# A helical minibinder against a VOC domain-containing protein

The target was a VOC domain-containing protein from Pseudomonadota, and the binder was an 85-residue minibinder. All structures and binding effects described here were computed, not measured.

Target sequence: MSGTPNFRPRALGEIAIRCGDMASMVAFYRDVIGLELMAGGADADITFFRIANGFGGHTTVLALFLHSAGTRPGLHPTGSHPPATGAGSSLHHIALSLPYEEQEAVMRWYDSLGQPYRVERFDWIGWRGIFTEDPEGNTVELVAHHPSLLNPATMRGTGAA

Starting design: RRRRVYSIAQLRRMLRRLFEDILRNFRRDLRENAGGSEAVRRRLRERYREDLRTVFFTFISYFGPDLSPSELRELENIFEEFRRQ

The starting design laid two helices across the target's strands and neighbouring loops. The first ran beside the target's M38, A39 and G40, with binder R17 forming a salt bridge to target D43. The second covered the target's I46, F48, V61 and F65, flanked by salt bridges from binder R47 and D51 to target E36 and R50, respectively, and from binder D66 to target R72. Near the binder's N terminus, V5 and Y6 rested on target A69.

## Candidate 1

The substitutions were R to H at position 1, D to E at 21, I to S at 22 and F to M at 59. Together they were predicted to weaken binding greatly, and no reliable pose emerged. Binder D21 and I22 had lain against target A39, and binder F59 against target I46. Serine offers little nonpolar surface and methionine lacks a flat ring, so poorer packing was a plausible cause.

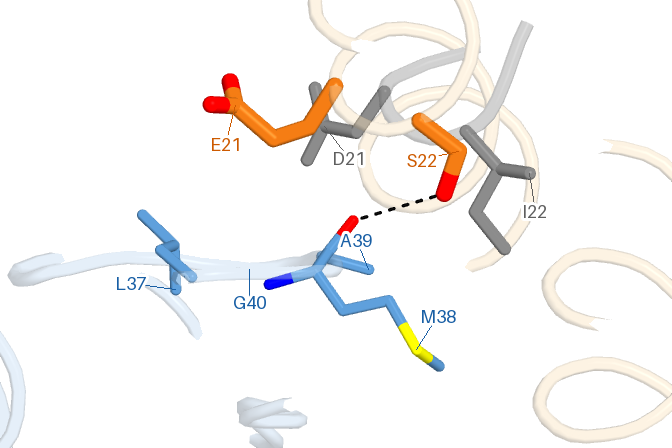
D to E at 21 and I to S at 22 near target M38, A39 and G40, with old side chains gray, new ones orange and target residues blue. In every panel, a dashed line is a polar contact in that particular model; the discussion ignores those that don't recur across predictions.

## Candidate 2

Changing N to L at position 25 and T to S at 58 was predicted to be neutral. Binder L25 traded a hydrogen bond to the backbone of target M38 for packing against that residue. Binder S58 kept the hydroxyl that bonded to target E14 and still touched F48, but lost F65. The starting design remained the best design so far.

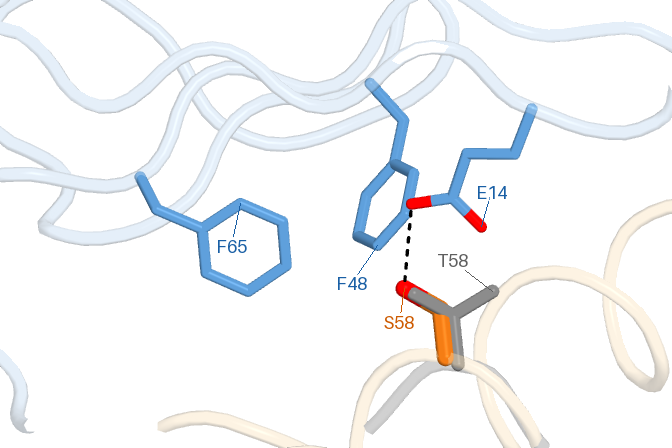
T to S at 58 beside target E14, F48 and F65.

## Candidate 3

R to Q at position 47 and E to Q at 50 were predicted to be harmless, though no improvement, and were not kept. Binder position 47 lost its salt bridge to target E36 but no longer held a positive charge near target R50. Binder Q50 gained hydrogen bonds to target T59 and the N53 backbone. Gains and losses may have cancelled.

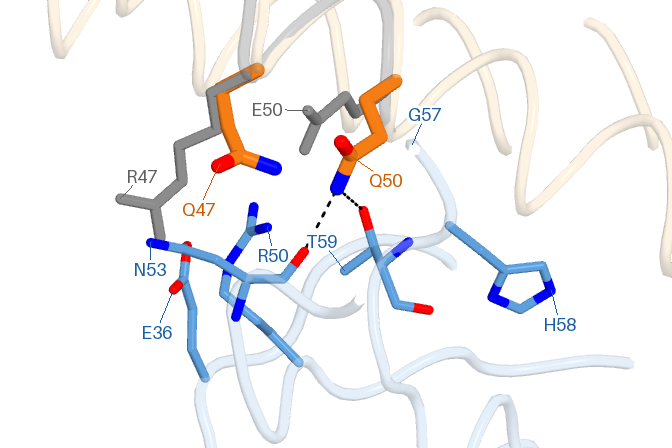
R to Q at 47 and E to Q at 50 among target E36, R50, N53 and T59.

## Candidate 4

With R to Y at position 17 and R to K at 47, the candidate was expected to be a far weaker binder, and its placement was uncertain. Tyrosine could not reproduce binder R17's salt bridge to target D43. Since position 47 had tolerated glutamine, position 17 was the likelier cause.

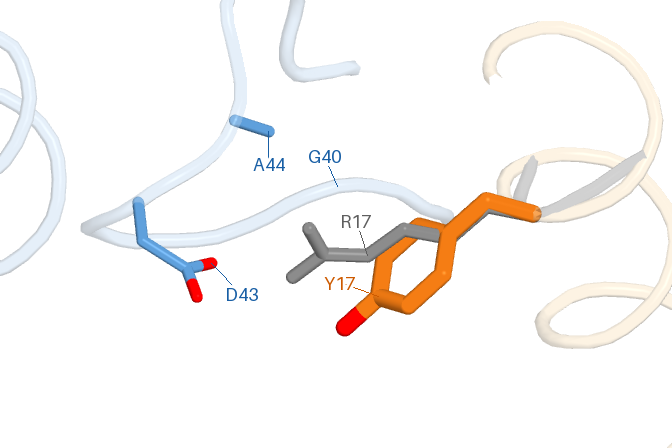
R to Y at 17, laid onto the earlier pose, near target G40, D43 and A44.

## Candidate 5

This candidate combined Y to E at position 6, E to L at 50, V to Y at 55 and D to S at 66. The set was predicted to be strongly deleterious, with no dependable pose. The glutamate risked repulsion from target D45, the tyrosine could have crowded target F48, and serine removed the charge that had paired with target R72.

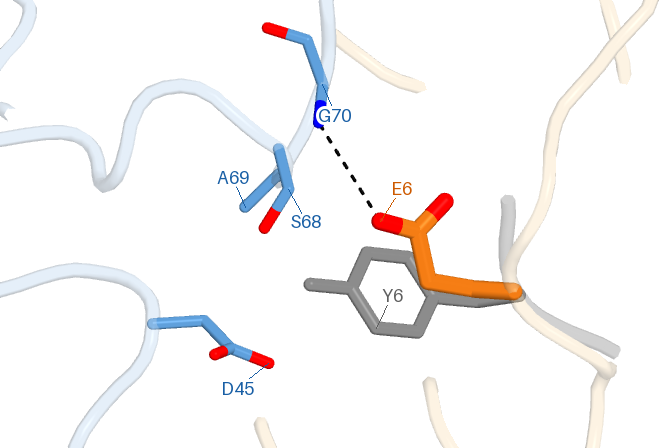
Y to E at 6 near target D45 and A69.

## Candidate 6

Y to F at position 6, together with F to R at 63, was predicted to weaken binding. Lacking a hydroxyl, binder F6 only grazed target D45. Binder R63 formed a salt bridge to D45, but neither it nor binder F59 now packed against target I46. The new charge pair apparently did not repay these losses.

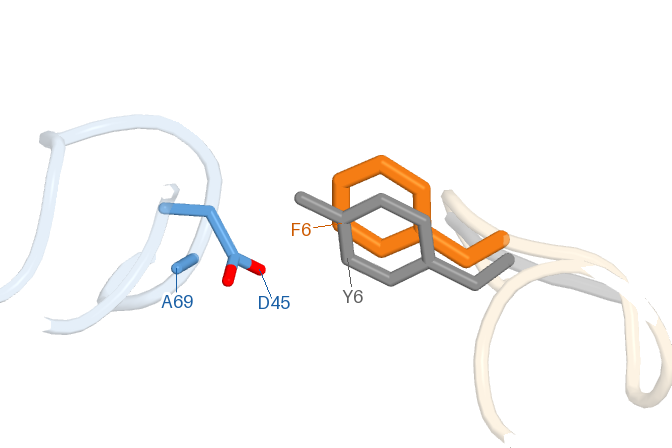
Y to F at 6 beside target D45 and A69.

## Candidate 7

The substitutions E to N at position 50, D to R at 51, T to M at 54 and V to A at 55 were predicted to be very harmful. No trustworthy pose was found. Binder D51 had paired with target R50, which an arginine would be expected to repel. The set also removed binder T54's hydroxyl, which had bonded to the target's T59 backbone, and shortened the side chain facing target F48.

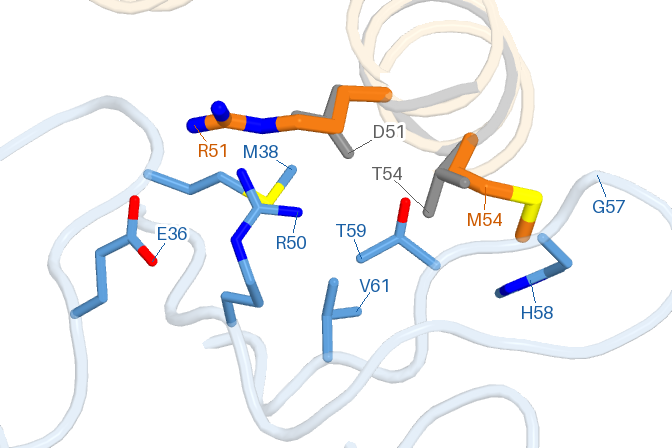
D to R at 51 and T to M at 54, laid onto the earlier pose, near target M38, R50, T59 and V61.

## Candidate 8

T to L at position 54 and D to Q at 66 gave a candidate expected to be a weaker binder. Binder L54 reached further, touching target F48 and H58, but could not hydrogen-bond to the T59 backbone. Binder Q66 lost hold of target R72. Broader packing seemed insufficient to replace those polar interactions.

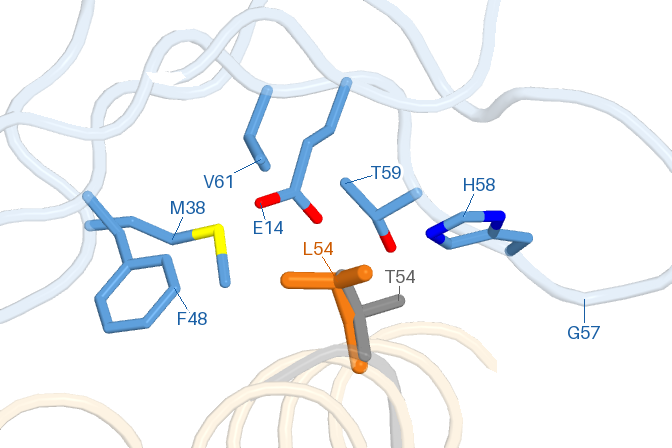
T to L at 54 among target F48, H58, T59 and V61.

## Candidate 9

Changing L to V at position 18 and E to L at 50 was predicted to weaken binding sharply. Binder V18 still touched target A39 but fell short of F48, and binder V5 lost target A69. Binder L50 met target G57 much as glutamate had. A gap over F48 was a reasonable explanation, though the substitutions were not separated.

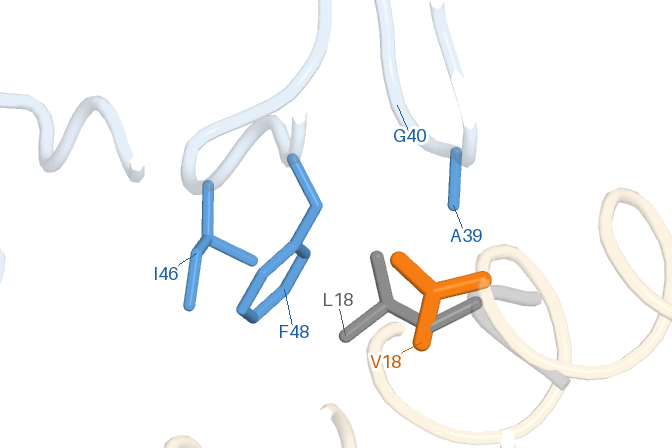
L to V at 18 near target A39, I46 and F48.

## Candidate 10

D to A at position 21 and V to K at 55 were predicted to be severely deleterious, leaving the pose unresolved. Alanine could not make binder D21's hydrogen bond to the target's G40 backbone. Lysine placed a charge where binder V55 had covered target F48, and burying an unpaired charge is generally costly.

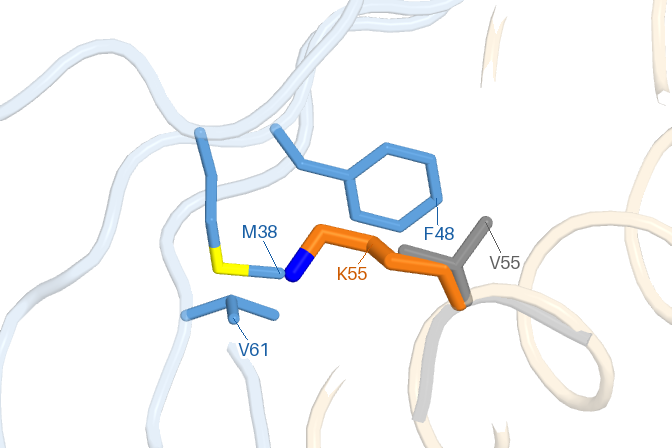
V to K at 55, laid onto the earlier pose, near target M38, F48 and V61.

## Candidate 11

This candidate combined R to Q at position 47, E to Q at 50, T to S at 58 and Y to Q at 62. It was predicted to strengthen binding and became the best design so far, with all four substitutions carried forward.

Binder Q47 and Q50 both hydrogen-bonded to target T59, and binder S58 kept its bond to target E14. Binder Q62 covered less surface than tyrosine but still packed against target F65 and R72, bonding to the backbone of A69 instead of G70. Only this substitution had not appeared in an earlier neutral candidate, but the gain could have depended on the combination.

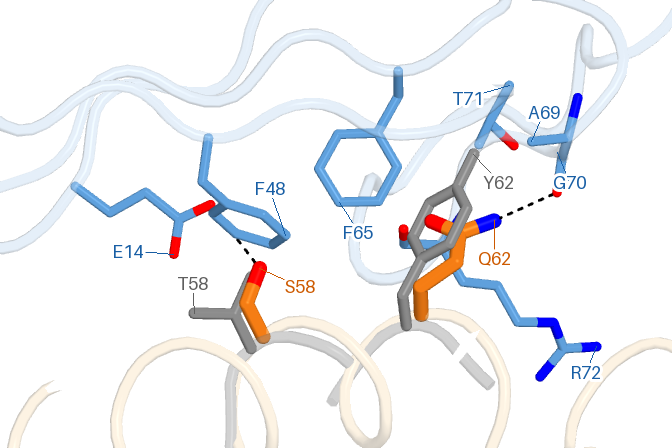
T to S at 58 and Y to Q at 62 near target E14, F65, A69 and R72.

## Candidate 12

R to Y at position 2 and L to M at 18 were predicted to be neutral and were not kept. Binder position 2 only brushed target R72, before and after. Binder M18 reached both target A39 and F48, as leucine had, suggesting that a nonpolar side chain of sufficient length served here.

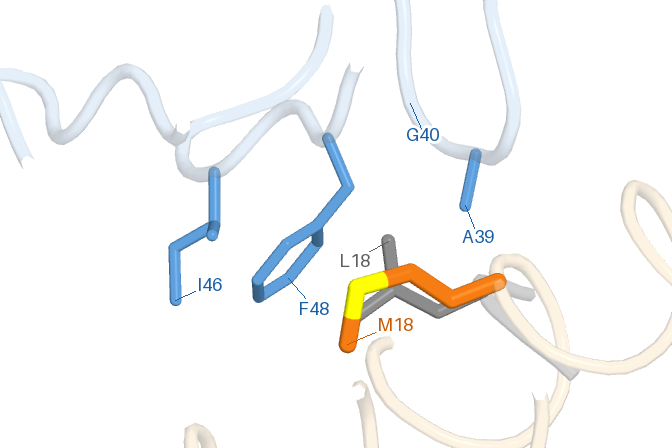
L to M at 18 beside target A39 and F48.

## Candidate 13

With R to N at position 2, D to F at 21, D to W at 51 and S to M at 61, the candidate was expected to be a much weaker binder. It had no credible pose. Bulky rings replaced the binder aspartates that had engaged the target's G40 backbone, R50 and T59, so both crowding and lost polar bonds could have contributed.

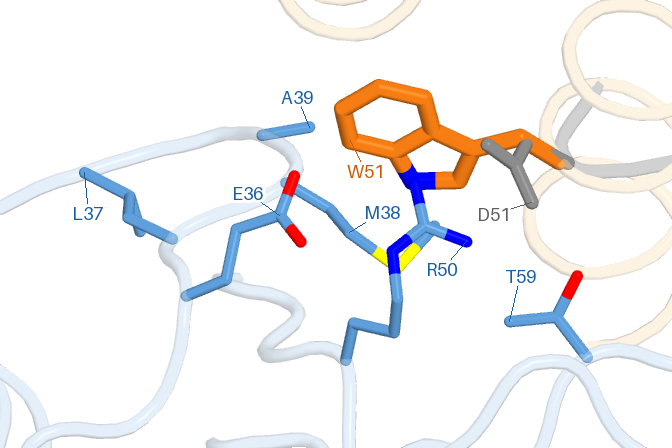
D to W at 51, laid onto the earlier pose, near target M38, R50 and T59.

## Candidate 14

I to Y at position 22, Q to W at 47, Q to Y at 50 and D to E at 51 were predicted to be highly harmful. The binder could not be placed with confidence. Its Q47, Q50 and D51 had all hydrogen-bonded to target T59, and larger side chains may not have fitted that arrangement, even with the charge at 51 preserved.

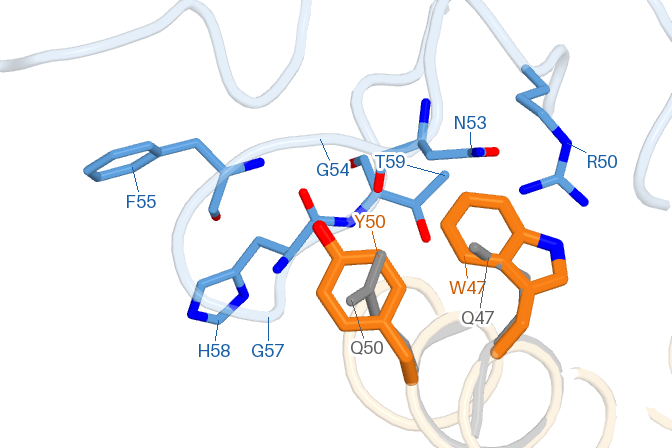
Q to W at 47 and Q to Y at 50, laid onto the earlier pose, near target N53, G57, H58 and T59.

## Candidate 15

The substitutions R to K at position 17, D to N at 51, V to T at 55 and P to R at 65 were predicted to weaken binding greatly. Binder N51 kept its hold on target M38 and T59, and binder T55 still touched target F48. However, the salt bridges to target D43, R50 and R72 all disappeared, as did binder F59's packing on target I46. Similar side chains were apparently not interchangeable in this combination.

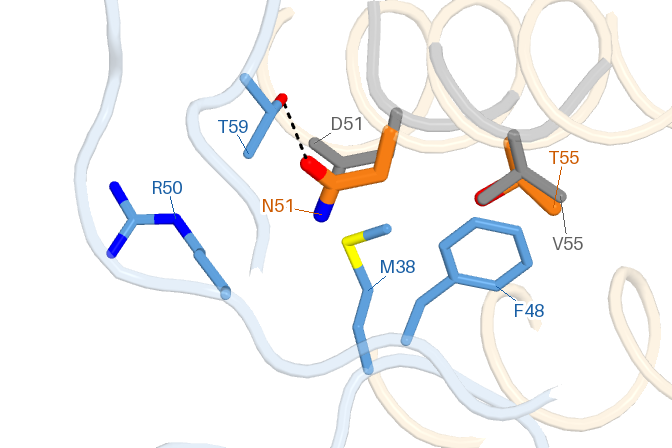
D to N at 51 and V to T at 55 near target M38, F48, R50 and T59.

## Candidate 16

Combining L to W at position 18, S to Y at 58, F to E at 59 and D to Q at 66 was predicted to be deleterious. Binder W18 and Y58 touched more of the target's strands, but Y58 lost the hydrogen bond to target E14. Binder E59 and Q66 no longer held target I46 and R72, respectively. These losses may have outweighed the added aromatic packing.

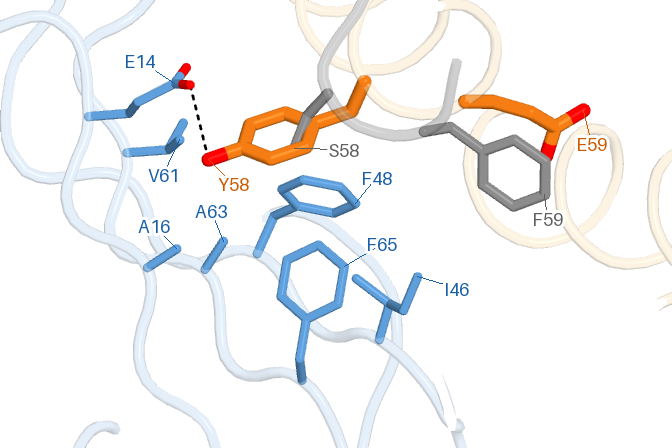
S to Y at 58 and F to E at 59 among target E14, I46, F48 and F65.

## Candidate 17

E to R at position 20 and N to L at 25 were predicted to be beneficial, and both were carried forward. Binder L25 packed against target M38, a suitably nonpolar partner, and binder R17 gained a hydrogen bond to the target's G40 backbone. Binder position 20 made no lasting target contact in either form, and L25 had earlier been part of a neutral pair, so the contacts did not fully explain the gain.

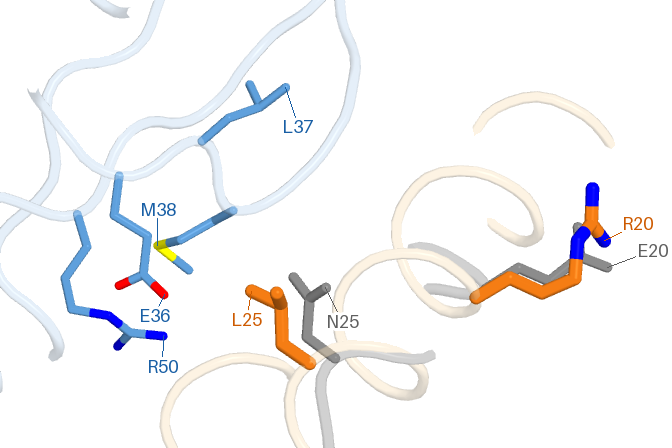
E to R at 20 and N to L at 25 near target E36, L37, M38 and R50.

## The final design

Candidate 17 was the best overall, carrying R20, L25, Q47, Q50, S58 and Q62. It was expected to be a far stronger binder than the starting design, and its interface was modelled with confidence.

Final design: RRRRVYSIAQLRRMLRRLFRDILRLFRRDLRENAGGSEAVRRRLREQYRQDLRTVFFSFISQFGPDLSPSELRELENIFEEFRRQ

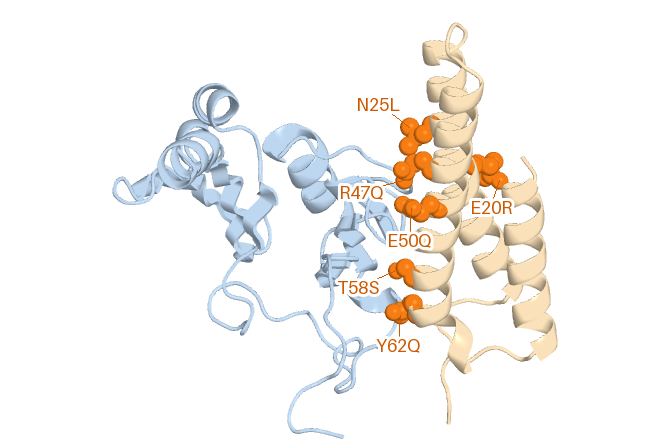
The whole final complex, with the target pale blue, the binder pale orange and side chains that differ from the start as orange spheres.

## What this target wants from a binder

Because substitutions always came in groups, preferences at single positions remained inferences. The predictions favored a nonpolar centre: leucine or methionine at binder position 18 and valine at 55 against target F48, phenylalanines at 59 and 63 against target I46, and leucine at 25 against target M38.

Around it, they favored closely fitted polar groups. Binder R17, D51 and D66 paired with target D43, R50 and R72, respectively. Binder Y6 bonded to target D45, and binder D21 to the target's G40 backbone. Small hydroxyl side chains suited binder positions 54 and 58, facing the target's T59 backbone and E14. Glutamines at binder positions 47, 50 and 62 were favored in combination with S58.

The predictions disfavored sets that shortened the side chain at binder position 18, put charge against target F48 or I46, crowded the polar cluster around target T59, or gave up the salt bridges to D43, R50 and R72. Every candidate that altered binder D21, D51 or V55 was predicted to bind far more weakly, even when the replacement was chemically similar.